The target is the glucose-specific phosphotransferase enzyme IIA component from Priestia: MVSFYALPHAKEIYAPIEGVIDSIFPTKHAFTMKTDSGISILVHIGTDTVQLEGIPFELSANEGDHVKSGDLLGTADFEYIKDKGKGIEVYVVFPELDDSKELTLTKRDRVSSQDIIGTI

The starting binder is an antibody Fv with a heavy and a light chain: VH: QVQLVQSGAEVKKPGASVKVSCKASGYSFITSFMNWMRQAPGQGLEWMGWIEPIDDSITYADKFQGRVTFTLDTSISTAYMELSRLRSDDTAVYYCARLSLSGPGPFGLDIWGQGTLVTVSS VL: DVVMTQSPLSLPVTLGQPASISCRSSQSLVDDNGRNFLHWYLQKPGQSPQLLIYEASKRFSGVPDRFSGSGSGTDFTLKISRVEAEDVGVYYCMQDLHLKYTFGQGTKLEIK

Predicted starting complex, target first:
């Protein structure tokens, strides 16, 4: 299973790759996508943030939406998350990829709200 | 062929502990919450709590707080529920069930284990 | 905690006749996107519960079309258009919008 995380510098959450929004958890702390090539992606906003019952999250994207890399999906109030003692890491998980098929990331030293997660 | 297979029935004395296992197969273990329920004889379903494998987030139902512990072994796709200081009214069938985050599927508990009868008697 | 109240708790039905089960919640089960996080399960005698209806009205895979769900917010209904012998068991509603997930008390459907 391949995964990485980003530390956010702004409230905006952008699509990490082109694909279809598959499922959005009711608290909106997590959602899944499927790429045009059929690869599944789980985006998980923060650590233990399910406990915040959706308060810091606003998603404008809907299940079934096709999005392009970098499209705005919504916002997360990371100051609220931090003030509640929760982690602010944004996890991107590829549950179907094994460790030998490393995801190609952008060449930047950091992941920003506009970063394109590499090609698969 | 997604399935959850639980450990076998247990007979315990009051004051003991029990640890029930739930082995998952046919899906990515990390992309689902594992939920635990119980059902006393002739009674309804009671949610005990859940554990999220991706970040180890746990919620216990208030009734079980301080007596129940959820753990995972992701290397073998197995969840565990341990209930301590057993009482006779803990006699029940214990179920695991997944709440999936991945793929086209319901957010309801779509796959259940077969249940594990725990009998607490003196 | 969200309280889930089912009625009736006991439902004797003649084969081939319709059945209806109500579930009410103490809090709204609709999210910002209009999805209702209310699900229906059937527990047949001696079996684990099985999902019938998810998100208030969507039939789970393999569930016959005589089962239908409706409702929104706090008021939900499960209907069986023509009860068959294999439909006997206990029906539960369940919410998973609000943390500390909760079940209704169950409705025991029997053939009279």
């Amino acid at each position: 299973m391949v995964s990485f995380y980003a530390l956010p510098h702004a409230k905006e959450i952008y699509a990490p790759i082109e694909g279809v929004i598959d499922s959005i958890f009711p608290t909106k702390h997590a959602f899944t996508m499927k790429t045009d090539s059929g690869i599944s992606i789980l985006v998980h906003i923060g650590t233990d943030t399910v406990q915040l019952e959706g308060i810091p999250f606003e998603l404008s994207a809907n299940e079934g939406d096709h999005v392009k890399s970098g499209d705005l999906l919504g916002t997360a109030d990371f100051e609220y998350i931090k003030d509640k003692g929760k982690g602010i890491e944004v996890y991107v998980v590829f549950p179907e990829l094994d460790d030998s098929k490393e995801l190609t990331l952008t060449k930047r030293d950091r992941v920003s709200s506009q970063d394109i997660i590499g090609t698969i | 062929q997604v399935q959850l297979v639980q450990s076998g029935a247990e007979v315990k004395k009051p004051g003991a502990s029990v640890k029930v296992s739930c082995k998952a197969s046919g899906y990515s273990f990390i992309t689902s919450f594992m939920n635990w329920m119980r059902q006393a004889p002739g009674q309804g379903l009671e949610w005990m709590g859940w554990i999220e494998p991706i970040d180890d987030s746990i919620t216990y139902a208030d009734k079980f707080q301080g007596r129940v512990t959820f753990t995972l072994d992701t290397s073998i796709s197995t969840a565990y529920m341990e209930l301590s200081r057993l009482r006779s009214d803990d006699t029940a069938v214990y179920y695991c069930a997944r709440l999936s985050l991945s793929g086209p599927g319901p957010f309801g508990l779509d796959i259940w284990g077969q249940g594990t009868l725990v009998t607490v008697s003196s | 905690d969200v309280v889930m109240t089912q009625s009736p708790l006991s439902l004797p039905v003649t084969l081939g006749q319709p059945a209806s089960i109500s579930c009410r919640s103490s809090q709204s089960l609709v999210d910002d996107n209009g999805r209702n996080f209310l699900h229906w399960y059937l527990q047949k005698p001696g079996q684990s519960p099985q999902l019938l209806i998810y998100e208030a009205s969507k039939r789970f895979s393999g569930v016959p079309d005589r089962f239908s769900g409706s409702g929104s917010g706090t008021d939900f209904t499960l209907k069986i258009s023509r009860v068959e012998a294999e439909d006997v068991g206990v029906y539960y509603c369940m919410q998973d919008l609000h943390l500390k997930y909760t079940f209704g008390q169950g409705t025991k459907l029997e053939i009279k």

Residues are numbered sequentially along each chain, rather than by an antibody scheme. Every structure and binding outcome here is computed, and none is measured.

On one side of the site, the target's Phe25 and Pro26 meet aromatic and aliphatic side chains, while its Lys28 and Glu63 pair with charges on the light chain. On the other, the target's His44, Asp48 and Gln51 form hydrogen bonds with CDR-H2, the second heavy-chain binding loop. Each design is made from, and compared with, the best so far, called the incumbent.

The first design combines heavy Phe33Ser with light Asp32Pro and Leu97Ile. The phenylalanine rests against target Phe25 and Val50, the aspartate forms a salt bridge with target Lys28, and the leucine grazes target Pro26. There is reason to expect much weaker binding. The complex cannot be modelled reliably. Losing both an aromatic contact and a charge pair is a plausible cause, though their effects cannot be separated.

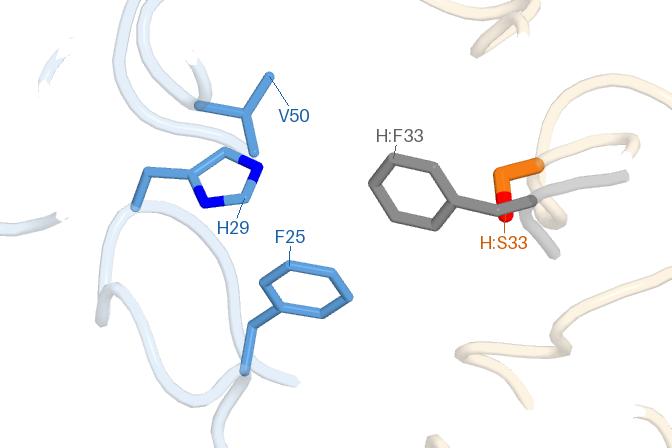
Heavy Phe33Ser, with the old side chain in gray, the new one in orange, and target Phe25, His29 and Val50 in blue. Here and below, any dashes link polar atoms that lie close in one sampled model; the discussion ignores those that don't recur across predictions.

Next come light Arg35Lys and Phe37Trp. The arginine pairs with target Glu63 and hydrogen-bonds to the backbone of target Ile24, while the phenylalanine lies against target Pro26. This form is predicted to grip about as tightly as the starting design, which stays the incumbent. Lysine loses the backbone bond but keeps the salt bridge, and tryptophan still covers the proline, so the main chemistry seems preserved.

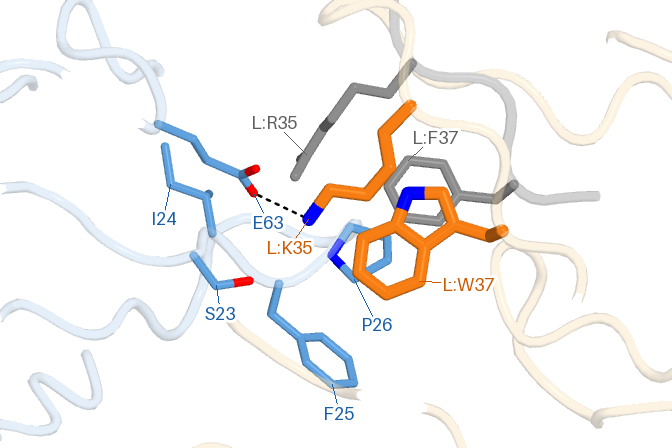
Light Arg35Lys and Phe37Trp beside target Ile24, Pro26 and Glu63.

Another design joins heavy Trp50Ser and Ser57Ile to light Leu97Met. The tryptophan contacts target Val50, heavy Ser57 hydrogen-bonds to target Asp48 and Gln51, and the leucine brushes target Pro26. The combination is expected to weaken binding greatly. No dependable bound arrangement emerges, perhaps because serine cannot fill a tryptophan's space and isoleucine has no hydroxyl for those bonds.

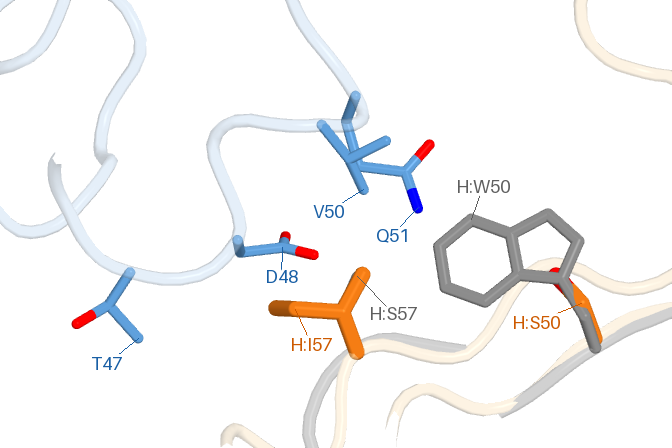
Heavy Ser57Ile and Trp50Ser, overlaid on the incumbent's pose, with target Asp48, Val50 and Gln51.

Heavy Ser28Gly removes a side chain that just reaches target Pro95. The prediction is that binding becomes neither stronger nor weaker. Glycine makes no lasting contact, suggesting that this touch at the rim contributes little.

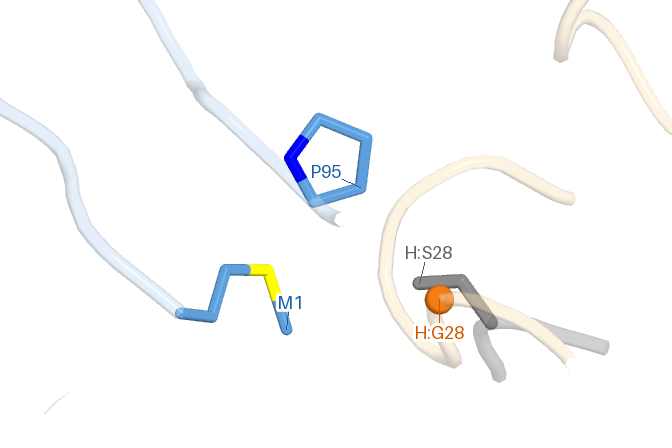
Heavy Ser28Gly near target Met1 and Pro95.

Heavy Ser102Met changes a CDR-H3 residue that skims target Asp22 and Thr32. The methionine form is predicted to grip far more tightly, and it becomes the incumbent. Its side chain settles against target Thr32, Ser40, Leu42 and Pro95. Long, flexible and nonpolar, it probably buries surface that serine cannot reach, outweighing two backbone hydrogen bonds lost by its neighbours in the loop.

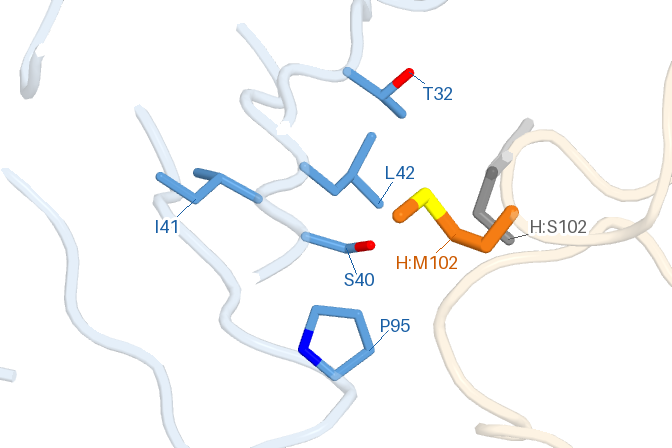
Heavy Ser102Met with target Thr32, Ser40, Leu42 and Pro95.

On that background, heavy Leu99Ile reshapes a side chain lying against target Phe25. It is expected to leave binding about as it is. Isoleucine loses the steady contact, but other heavy-chain residues still flank the ring and may be enough.

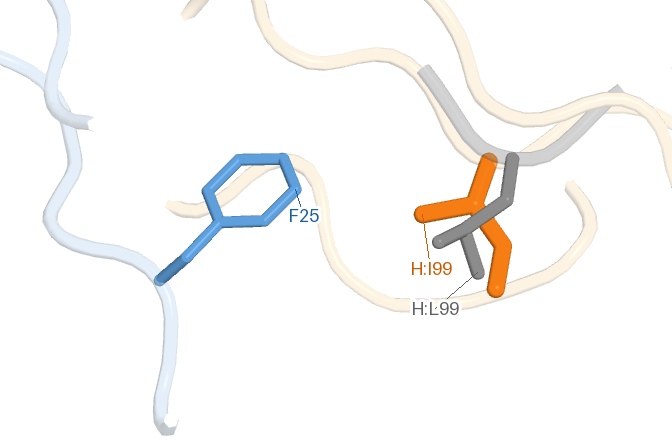
Heavy Leu99Ile beside target Phe25.

Heavy Glu52Leu replaces the CDR-H2 glutamate that hydrogen-bonds to target His44. There is reason to expect that this makes binding far weaker. Leucine hardly meets the histidine, and heavy Ser57 also loses its bonds to target Asp48 and Gln51. The carboxylate thus appears both to satisfy the histidine and to position the loop for its other polar contacts.

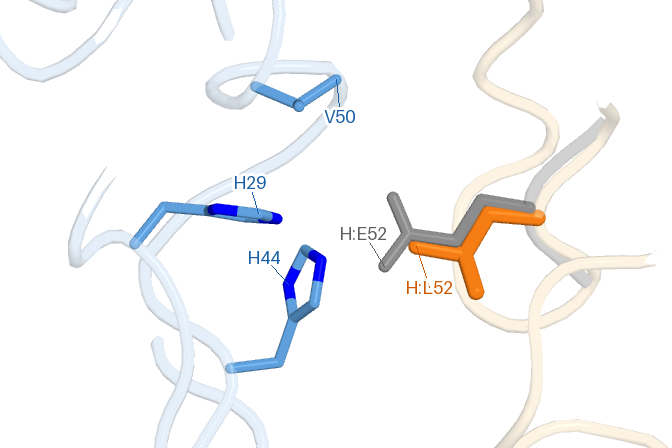
Heavy Glu52Leu with target His29, His44 and Val50.

Heavy Asp55Leu comes with light Asn33Ser and Arg35Lys. The aspartate touches target Thr47 and bonds to the backbone of target Asp48. The asparagine bonds to target Lys28, and the arginine holds target Ile24 and Glu63. The modelled grip is much looser. Leucine lies against target His44, Thr47 and Tyr91 without the backbone bond, serine disengages, and lysine keeps only the salt bridge. Heavy Ser57 also releases target Gln51. Added nonpolar contact apparently fails to repay the lost hydrogen bonds.

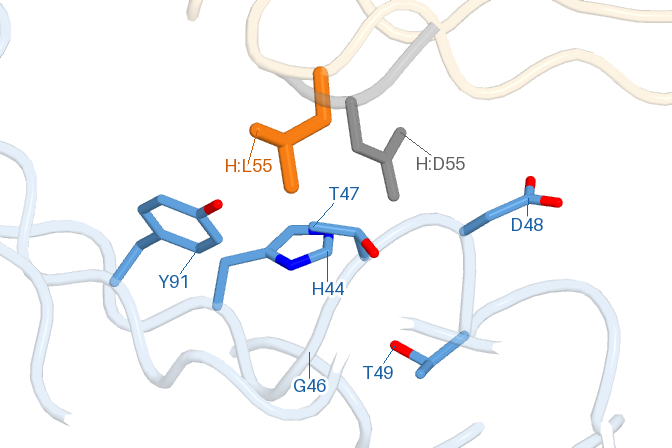
Heavy Asp55Leu among target His44, Thr47, Asp48 and Tyr91.

The next design carries heavy Asp55Thr and Ser57Asp with light Leu99Val. The two heavy residues engage target Thr47, Asp48 and Gln51 between them, and the leucine contacts target Val50 and Glu53. These replacements are expected to weaken binding sharply. Threonine touches target Thr47 and Tyr91, and valine scarcely reaches target Val50. The new aspartate bonds to the backbone of target Asp48 but sits near its negative side chain, so repulsion likely contributes.

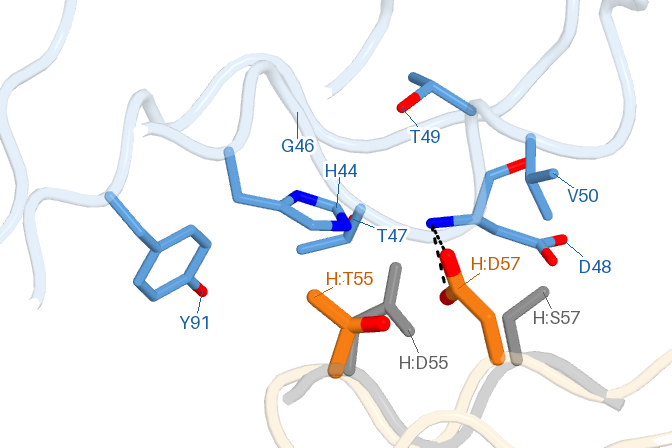
Heavy Ser57Asp and Asp55Thr with target Thr47, Asp48 and Tyr91.

Heavy Glu52Leu is now paired with heavy Leu101Arg, changing partners of target His44 and Phe25 respectively. The prediction points to much weaker binding. Arginine lies along target Phe25 and Pro26, and its backbone bonds to target Ser23. However, the hydrogen bonds from heavy positions 52 and 57 vanish again. Glu52Leu could explain the result alone, leaving arginine's own effect unclear.

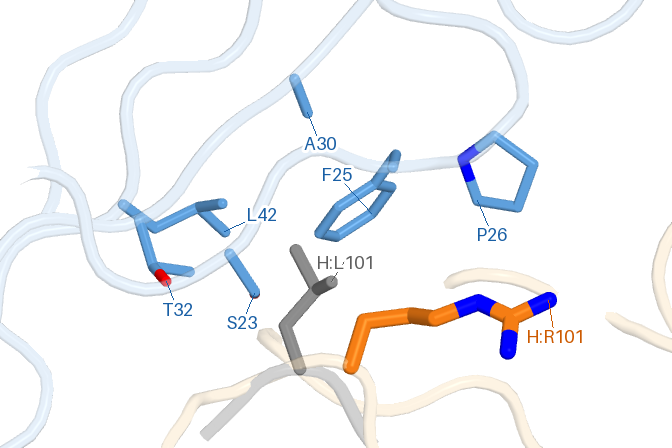
Heavy Leu101Arg beside target Ser23, Phe25 and Pro26.

Another pairing is heavy Thr31Val with heavy Glu52Leu. The threonine sits against target Leu42 and Pro95, and the glutamate bonds to target His44. This form is predicted to hold far less tightly. Valine retains only target Leu42, while the histidine bond and the link from heavy Ser57 to target Gln51 disappear. The missing glutamate is again the likeliest cause.

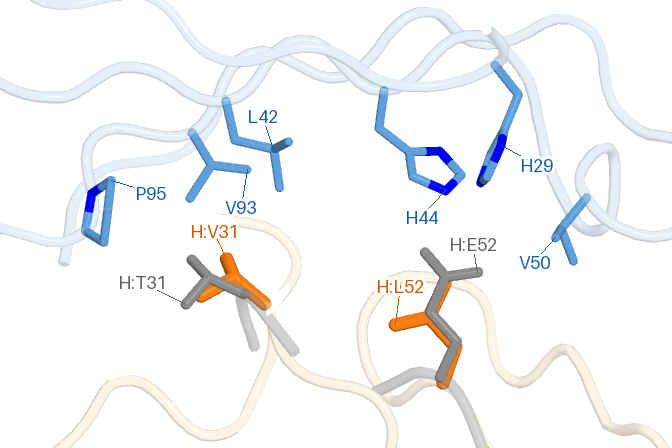
Heavy Thr31Val and Glu52Leu with target Leu42, His44 and Pro95.

Light Leu99Lys puts a charge where CDR-L3 meets target Val50 and Glu53. It is expected to leave binding essentially unchanged. Lysine stays against target Glu53 and hydrogen-bonds to target Gln51, apparently an even trade for the lost nonpolar contact.

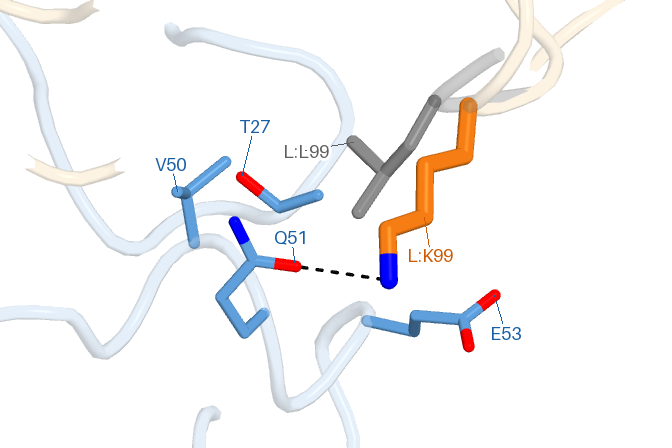
Light Leu99Lys near target Val50, Gln51 and Glu53.

Heavy Leu101Val arrives with light Asn33Leu and Asp96Thr. The original leucine touches target Phe25, the asparagine bonds to target Lys28, and the aspartate has no regular target partner. There is reason to expect stronger binding, and all three join heavy Met102 in the incumbent. Valine keeps the ring contact and gains a backbone bond to target Ser23. Light Leu33 nestles against target Ile24 and Lys28, and threonine grazes target Pro26. A closer fit along this stretch may explain the gain, though no single replacement can claim it.

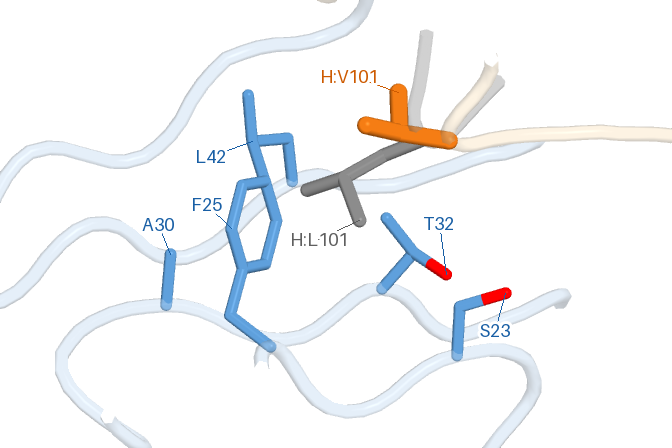
Heavy Leu101Val with target Ser23, Phe25 and Thr32.

Heavy Ile58Leu and Phe107Glu follow, together with light Leu99Met. The isoleucine's backbone bonds to target Gln51, the phenylalanine spans target Ser23 through Pro26, and the light leucine meets target Val50, Gln51 and Glu53. This form is predicted to grip less tightly. The backbone bond survives and methionine keeps target Gln51 and Glu53, but glutamate finds no stable partner. Exchanging a broad ring for a charge beside a largely nonpolar patch is the probable cost.

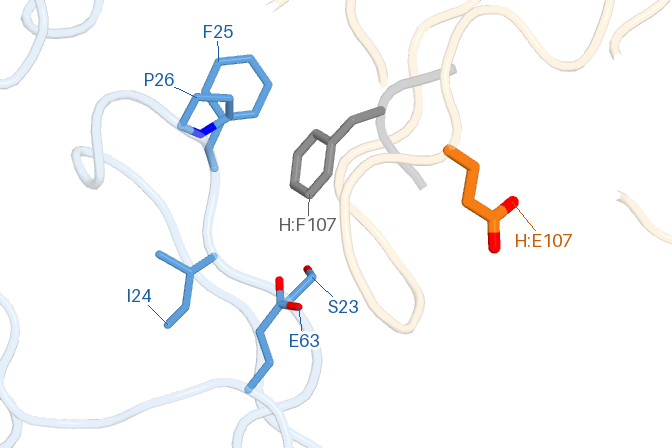
Heavy Phe107Glu beside target Ser23, Ile24, Phe25 and Pro26.

Heavy Pro53Ile and Gly105Pro alter CDR-H2 and CDR-H3 at positions without persistent target contact. The pair is expected to improve binding, and both enter the incumbent. Neither new residue engages the target, and a few contacts elsewhere lapse, so contacts do not explain the gain. Removing one proline and adding another might change loop shape or stiffness.

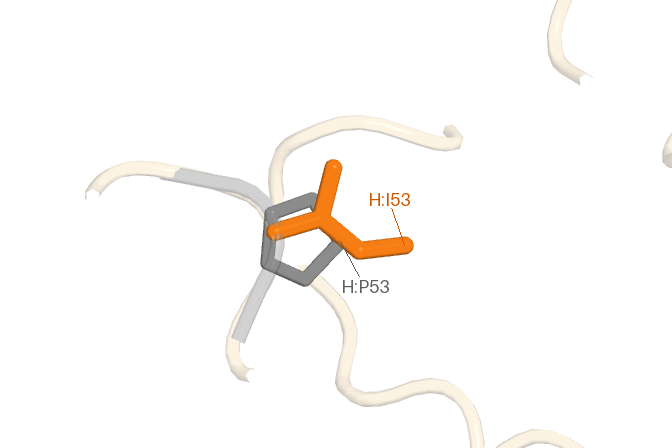
Heavy Pro53Ile, with no target residue close enough to draw.

Light Leu33Lys and Phe37Leu change CDR-L1, where the leucine meets target Ile24 and Lys28 and the phenylalanine covers target Pro26. Predicted binding is neither stronger nor weaker, so the incumbent stays. Lysine instead hydrogen-bonds to target Asn62 and the backbones of target Leu59 and Ala61, while the new leucine still reaches the proline. The polar contacts may offset the lost packing.

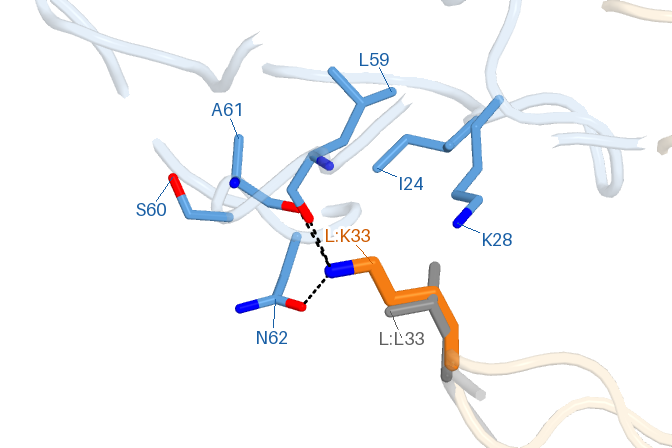
Light Leu33Lys with target Ile24, Lys28, Leu59, Ala61 and Asn62.

Heavy Gly103Tyr adds a ring where glycine lightly touches target Asp22. The tyrosine form is predicted to grip about as tightly, and it is not carried forward. The ring finds no steady partner, so its bulk seems to add little, and heavy Val101 loses its backbone bond to target Ser23.

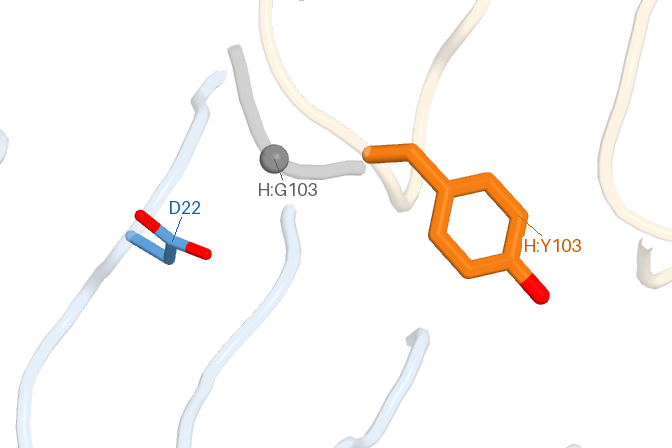
Heavy Gly103Tyr near target Asp22.

The best design overall carries heavy Pro53Ile, Leu101Val, Ser102Met and Gly105Pro, plus light Asn33Leu and Asp96Thr. Its interface is modelled with confidence, and it is predicted to bind far better than the start.

Its sequence is: VH: QVQLVQSGAEVKKPGASVKVSCKASGYSFITSFMNWMRQAPGQGLEWMGWIEIIDDSITYADKFQGRVTFTLDTSISTAYMELSRLRSDDTAVYYCARLSVMGPPPFGLDIWGQGTLVTVSS VL: DVVMTQSPLSLPVTLGQPASISCRSSQSLVDDLGRNFLHWYLQKPGQSPQLLIYEASKRFSGVPDRFSGSGSGTDFTLKISRVEAEDVGVYYCMQTLHLKYTFGQGTKLEIK

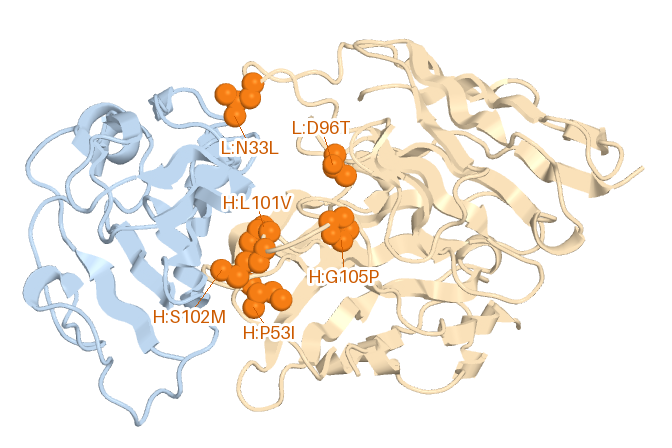
The whole final complex, with the target in pale blue, the binder in pale orange and side chains that differ from the start as orange spheres.

Against this target, the predictions favor nonpolar packing beside an intact polar network. The clearest gain comes from methionine at heavy 102, long enough to reach target Thr32, Ser40 and Pro95. Around target Ile24, Phe25 and Pro26, they favor rings at heavy 33 and 107 and a compact valine at heavy 101, although that evidence comes from combined replacements. Light 37 appears to accept several hydrophobic sizes. Nearby, the best design keeps light Asp32 opposite target Lys28 and light Arg35 opposite target Glu63.

Facing target His44, Asp48 and Gln51, the predictions favor hydrogen-bonding side chains: heavy Glu52 most clearly, and probably heavy Asp55 and Ser57, with heavy Trp50 covering target Val50 alongside. Heavy Ile53 and Pro105 are favored as a pair despite making no steady contact. The replacements to avoid, on these predictions, are hydrophobic side chains at heavy 52, 55 or 57, a negative charge at heavy 57 or 107, and small residues in place of the rings at heavy 33 and 50.